# Mutating a nanobody against a bacterial PIN domain protein

The target was a bacterial PIN domain-containing protein, possibly one domain of it: MVEVISLVDTNVLIRFLTNDRNPKYKALYSFFDSLEKGDIKAELKLIVLFQTVFVLKSYYEVPKKSIAKALLTILKLKGLKIKDKKIVIRTLELWNTHNIEIVDCYLIACLENDKQHLLYSYDRDFDKHNIRRKEP

The starting binder was a 119-residue nanobody: EVQLVESGGGLVQPGGSLTLSCAASGFDGDFFYTAWYRQAPGKKRELVAGITILGFASYMDSVKGRFTISRDNAKNSVYLQMNSLRAEDTAVYYCATTPAAGGVPSWVWGQGTLVTVSS

Co-folded model of the target and the binder:
């Protein structure tokens, strides 16, 4: 039997990361404590992670380095699952250390250890990274 | 194992300033929330200031405008800048945090650093 795993929505991450342990949100902090211990399992979809980045940058005006560090820390929660976790971690690391959009960092992370596949792109800036590029 | 080490305490005259530091070791990452608490002799430990991993800070009323909590993401350190110190600020100051890594307690406490404000 395949177990169905619960999902985490963007606003749950935003509220957790932006609040200062307000007792009003006790259930929210208990939920994340359960994720940390592995007592609850939930999946973070990649598009929700990217939406979280957008909200923190645009609405909350959080510096990029702070966002990257916070999300890398979220990924350490034992109960939090994300598909292709190594690629996601690498995406955030590249984003944190380069002036490159997060989606482009994701493309680089997907391909930098892939000897069989290339990136179709007109953007020559990708040539600075350890990936193969070709114009369609 | 995560350990927190406070530093920067000492003896200072009223009106003086001190900067407390909280450095973590044995942990490869960051904390979602770090706080400074203080405990004067014979009194309960009280929350002084806190800061989230995103840099949002909060303060107890009696230190607002005098104390500033900050974090240095590069050094994984949290600081408490204490200005306009008063005798009633005399206490042992503790940093505490809720680390995100599995296998650690929900709260980790330092051993404390003594601040004495005296004429």
């Amino acid at each position: 039997m395949v177990e169905v795993i619960s999902l985490v929505d963007t606003n749950v991450l935003i509220r957790f990361l932006t609040n200062d342990r307000n007792p009003k949100y006790k259930a929210l902090y208990s939920f994340f404590d359960s994720l940390e211990k592995g007592d609850i399992k939930a999946e973070l979809k990649l598009i929700v992670l990217f939406q979280t980045v957008f909200v923190l940058k645009s609405y909350y005006e959080v510096p990029k380095k702070s966002i990257a560090k916070a999300l890398l820390t979220i990924l350490k929660l034992k109960g939090l699952k994300i598909k292709d976790k190594k690629i996601v971690i690498r995406t955030l690391e590249l984003w944190n250390t380069h002036n490159i959009e997060i989606v482009d960092c994701y493309l680089i992370a997907c391909l930098e250890n892939d000897k069989q596949h290339l990136l179709y792109s007109y953007d020559r800036d990708f040539d600075k990274h350890n990936i193969r590029r070709k114009e369609p | 194992e995560v350990q927190l080490v406070e530093s920067g305490g000492g003896l200072v005259q009223p009106g003086g300033s001190l900067t407390l530091s909280c450095a973590a070791s044995g942990f490869d990452g960051d904390f979602f929330y770090t706080a400074w608490y203080r405990q004067a002799p014979g009194k309960k430990r009280e929350l002084v200031a806190g800061i989230t991993i995103l840099g949002f800070a909060s303060y107890m009323d009696s230190v607002k405008g005098r104390f500033t909590i900050s974090r240095d993401n590069a050094k994984n350190s949290v600081y408490l800048q204490m200005n306009s110190l008063r005798a009633e600020d005399t206490a042992v100051y503790y940093c505490a945090t809720t680390p995100a890594a599995g296998g650690v307690p929900s709260w980790v406490w330092g051993q404390g650093t003594l601040v004495t404000v005296s004429s």

The site was mostly helical, with hydrophobic target residues such as F16, L17 and I74 alongside polar ones such as N19, E36 and K69. Numbering runs sequentially along each chain and follows no antibody scheme. All structures and outcomes were computed, with no assay behind them.

## Design 1: D30A+S58R

The D30A+S58R variant was predicted to bind more tightly than the start and became the parent sequence. The start had no reliable placement on the target. Now R58 in CDR2 formed a salt bridge with target D20, while A30 in CDR1 grazed target T73. The charge pair may have helped, but neither mutation was tested alone.

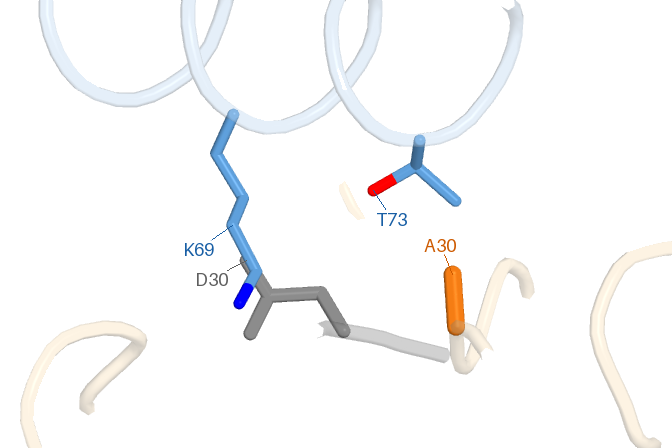
D30A near target K69 and T73, with the old side chain gray, the new one orange and target residues blue. Throughout, dashed lines are the polar contacts of just the one model drawn; only those that persist from model to model count as bonds in the text.

## Design 2: A30D+F32L+T98F

Carrying A30D+F32L+T98F, the binder was expected to attach more firmly, and all three were kept. The nanobody shifted, and its restored D30 paired with target K69, while R58 lost its salt bridge. In CDR1, L32 retained target F16, T73 and I74 but released L17. In CDR3, T98 had only brushed target R21, whereas F98 lay against target F16, F32, D33, E36 and L77. Burying a ring among hydrophobic side chains plausibly contributed.

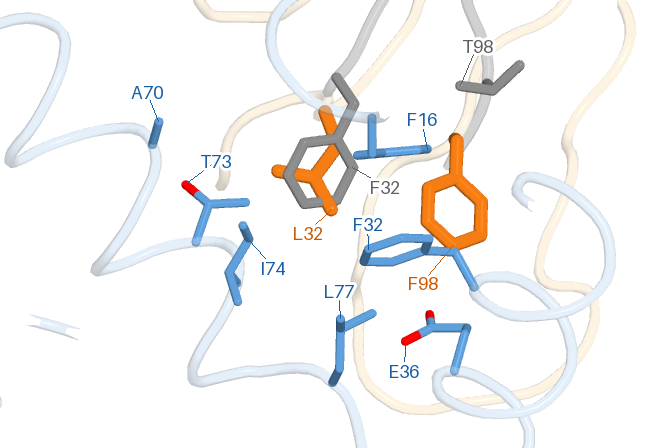
F32L and T98F among target F16, F32, T73, I74 and L77.

## Design 3: P99L

The P99L mutant looked like a wash in the prediction and was not kept. This CDR3 position traded a glancing contact with target T73 for one with target E36, apparently leaving leucine little to grip.

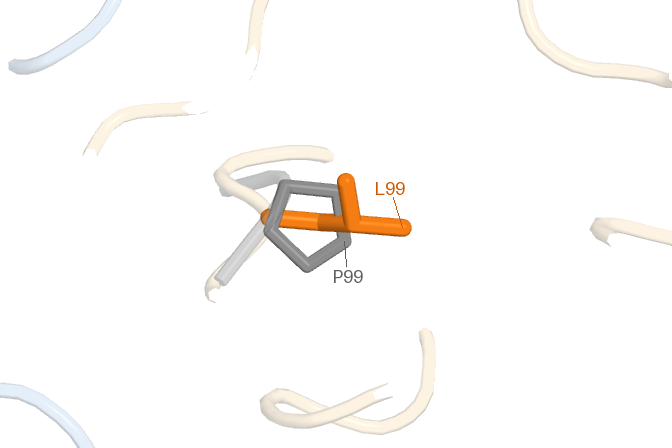
P99L, with no target residue close enough to draw.

## Design 4: V104G

The computed verdict on V104G was improved binding, making this the parent sequence. Valine in CDR3 had rested against target K37; glycine instead hydrogen-bonded through its backbone to target E36. Binder G103 gained a main-chain bond to the same glutamate, and binder S106 met target D33. Glycine's flexibility probably let the loop settle closer.

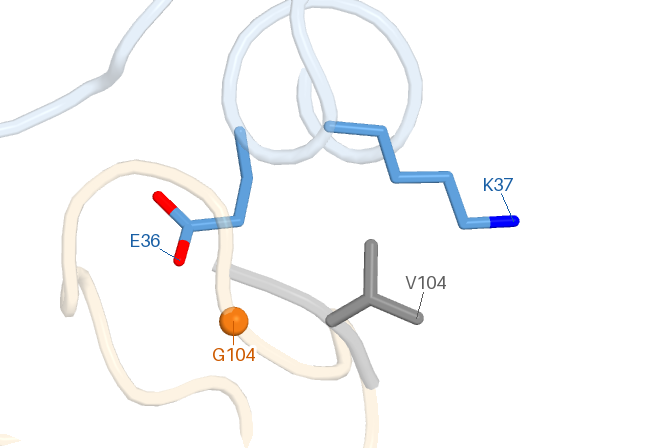
V104G beside target E36 and K37.

## Design 5: G29E+D30N+P105R

With G29E+D30N+P105R, predicted affinity fell, and the parent sequence stood. Neutral N30 lost the salt bridge to target K69, a likely cost. Binder E29 found no stable partner, and R105 only skimmed target E36, whose main-chain bond to binder G103 disappeared.

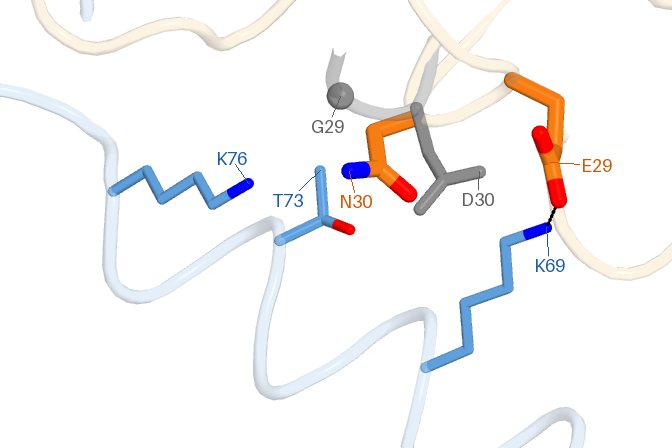
D30N and G29E near target K69, T73 and K76.

## Design 6: P99L

Retried alone in the G104 background, P99L was predicted to bind about as tightly as the parent sequence and was set aside. Both side chains merely grazed target E36. Elsewhere, binder Y33 and A100 gained contacts and F98 lost one, with no clear net effect.

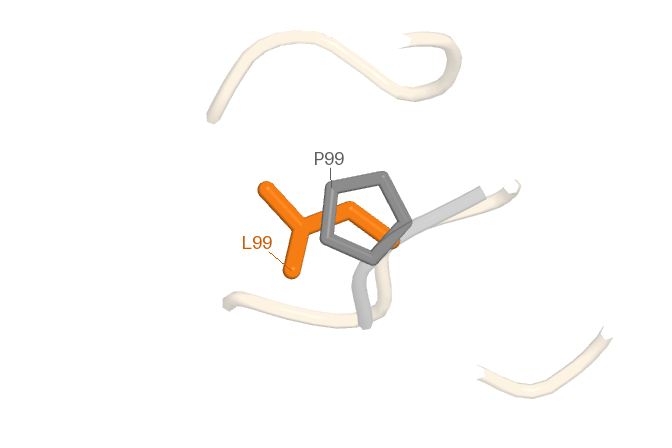
P99L, with no target residue within drawing distance.

## Design 7: I51Y+L54I+G103Q

With I51Y+L54I+G103Q, the binder was expected to hold less firmly, and none was retained. Binder position 51 remained marginal to target N19. In CDR2, L54 had nestled among target L17, L56, V62, S66 and A70; isoleucine, branching nearer the backbone, reached only target L17 and V62. Binder Q103 and G104 also lost their backbone bonds to target E36, so either loop could have been responsible.

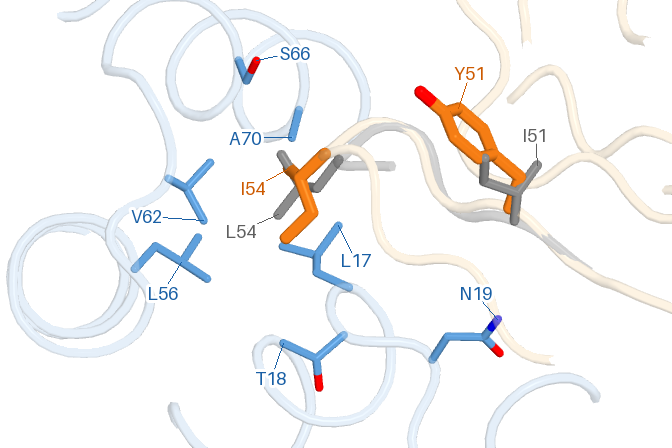
L54I and I51Y with target L17, N19, L56, V62, S66 and A70.

## Design 8: G29L+R58K

The G29L+R58K mutant looked like a large step backward in the prediction and was dropped. In the parent sequence, G29 had brushed target K76, while R58 lay against target N19 and R21 and bonded to the former's backbone. The variant could not be placed reliably, so contacts could not identify the cause.

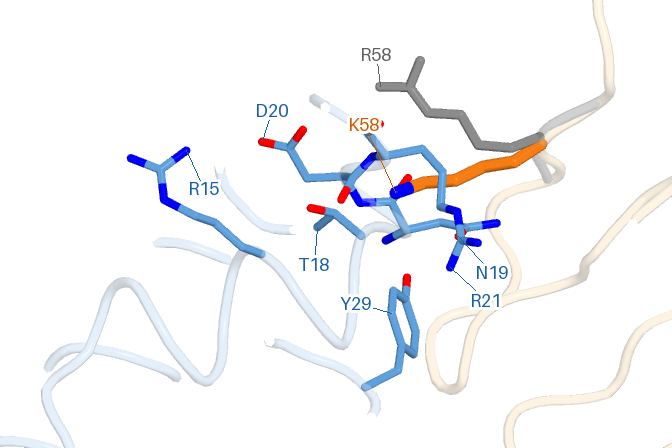
R58K, laid onto the earlier design's pose, near target T18, N19, D20 and R21.

## Design 9: L32G

For L32G, computed binding worsened sharply, and leucine stayed. Binder L32 had sat against target F16, T73 and I74; with glycine, no convincing complex emerged. Removing the side chain probably left a hydrophobic gap and may also have loosened CDR1.

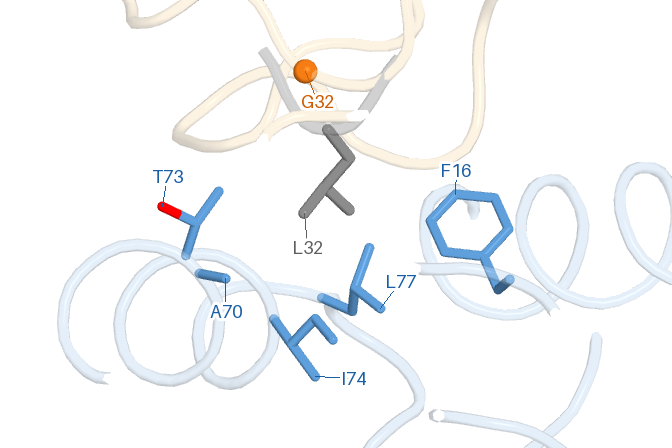
L32G, laid onto the earlier design's pose, facing target F16, T73 and I74.

## Design 10: F56H+A57R

As a result of F56H+A57R, much predicted affinity was lost, and both were discarded. In CDR2, F56 had covered target T18, Y60 and V62. The smaller, more polar histidine kept only target T18, suggesting a poorer match to this surface. Backbone bonds from binder positions 50 and 56 to target N19 also vanished, and R57, like alanine, hardly reached that residue.

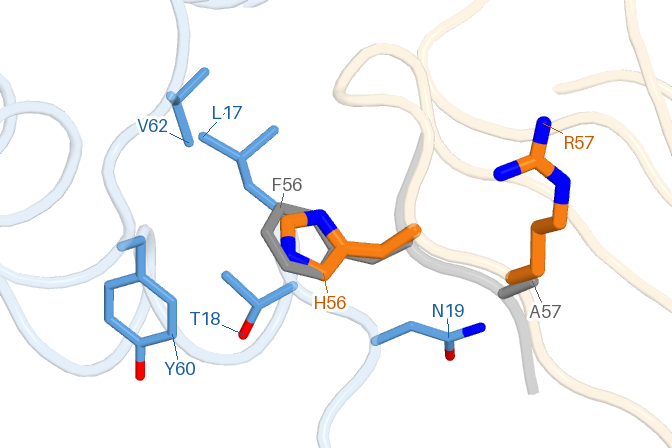
F56H and A57R near target T18, N19, Y60 and V62.

## Design 11: I53T+G103D+G104K

The I53T+G103D+G104K variant was predicted to bind far less tightly than the parent sequence and was rejected. It had no dependable placement. Binder I53 had leaned on target K69, A70 and T73, and both glycines had bonded to target E36. Reduced hydrophobic bulk in CDR2 and a stiffer CDR3 were both plausible causes.

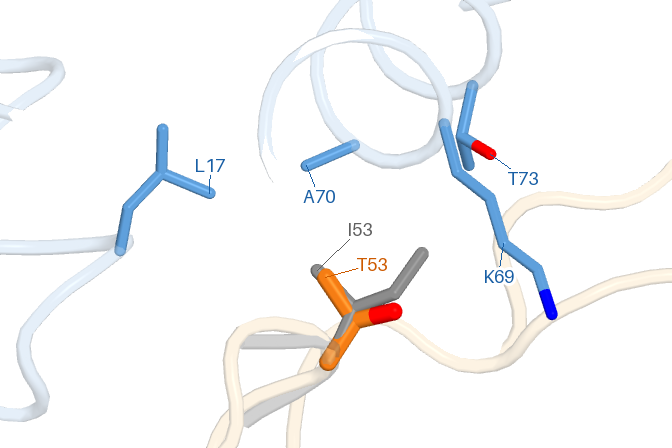
I53T with target L17, K69, A70 and T73.

## Design 12: L54V+A100G

Carrying L54V+A100G, the binder was modelled as attaching less firmly, leaving the parent sequence unchanged. The shorter V54 no longer reached target L56 or A70, and G100 gave up alanine's contact with target T73. Both mutations removed nonpolar surface, which new contacts elsewhere apparently did not offset.

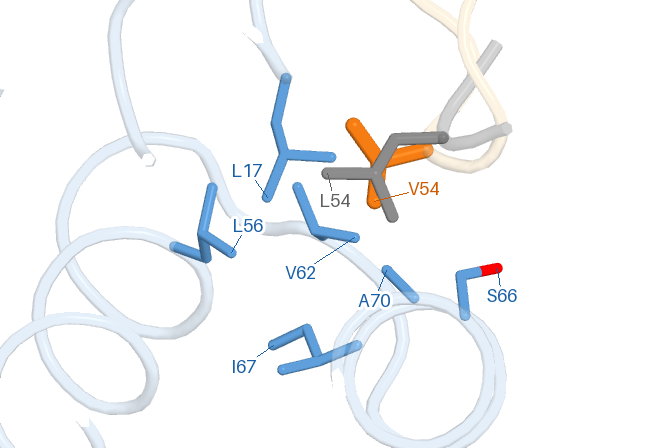
L54V among target L17, L56, V62, S66 and A70.

## Design 13: L54V+R58K+G102R

The L54V+R58K+G102R mutant looked like a setback in the prediction and was not kept. V54 again missed target L56 and A70, while K58 stayed against target N19 and R21 without arginine's hydrogen bond. R102 preserved its backbone bond to target E36, but binder G103 and G104 lost theirs. Any of these losses could have mattered.

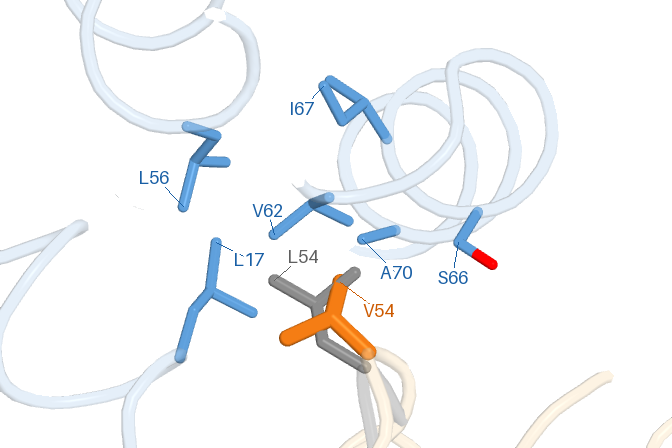
L54V beside target L17, L56, V62, I67 and A70.

## Design 14: A57T+R58N+P99K

The computed verdict on A57T+R58N+P99K was greatly improved binding, and it became the parent sequence. N58 hydrogen-bonded to target N19 without arginine's packing against target R21. T57 had no lasting contact, and K99, like proline, just skimmed target E36. Elsewhere, binder L47, T52 and F98 gained packing against target Y25, T18 and Y29, respectively, while CDR2 backbone bonds to target N19 were lost. The mutated residues' own contacts did not explain so large a gain; broader repacking may have contributed.

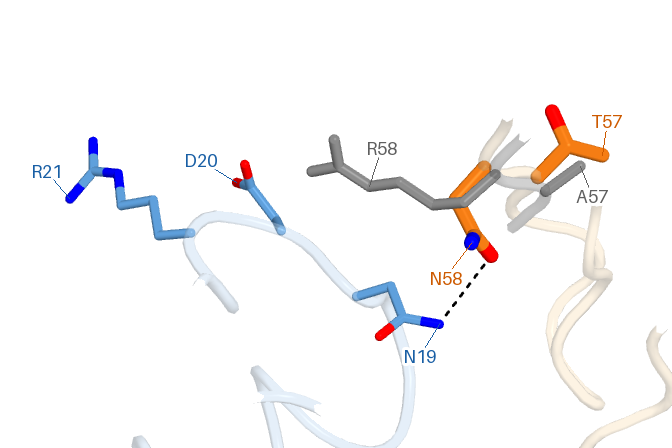
R58N and A57T near target N19, D20 and R21.

## Design 15: D30E+G103P+W107F

With D30E+G103P+W107F, predicted affinity dropped steeply, and the mutations were discarded. E30 still touched target K69 but lost the salt bridge despite keeping its charge. P103, with a constrained backbone and no amide hydrogen, lost glycine's bond to target E36. In CDR3, F107 met target D33, whereas tryptophan had rested on target Y29. Their separate costs remained unresolved.

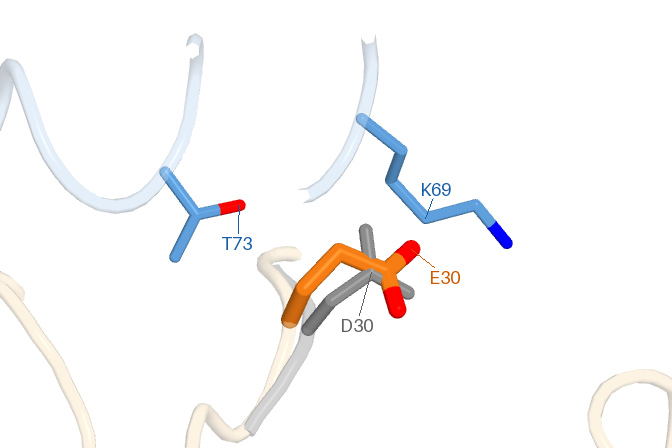
D30E beside target K69 and T73.

## What this target wants from a binder

Design 14 was the overall best, predicted to bind far better than the start: EVQLVESGGGLVQPGGSLTLSCAASGFDGDFLYTAWYRQAPGKKRELVAGITILGFTNYMDSVKGRFTISRDNAKNSVYLQMNSLRAEDTAVYYCATFKAAGGGPSWVWGQGTLVTVSS

It differed from the start by F32L+A57T+S58N+T98F+P99K+V104G, and its interface was modelled with confidence.

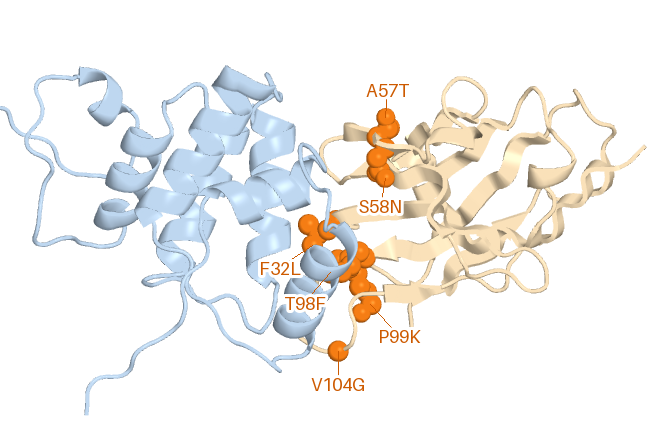
The final complex, with the target pale blue, the binder pale orange and side chains that differ from the start as orange spheres.

The predictions favored hydrophobic side chains from all three binder loops: L32 against target F16 and T73, I53 along target K69, A70 and T73, L54 reaching target L56 and A70, F56 over target Y60 and V62, and F98 among target F16, Y29 and F32. Binder W107 and framework L47 added packing on the target's tyrosines.

Around that core, they favored aspartate at binder position 30 for target K69, asparagine at 58 for target N19, and glycines at 102 to 104, apparently letting the CDR3 backbone bond to target E36. Binder position 99 tolerated different side chains.

They disfavored removing the side chain of binder L32. Designs that shortened or rebranched L54, made I53 or F56 more polar, or replaced the CDR3 glycines also fared worse, although those lessons rested on combined mutations.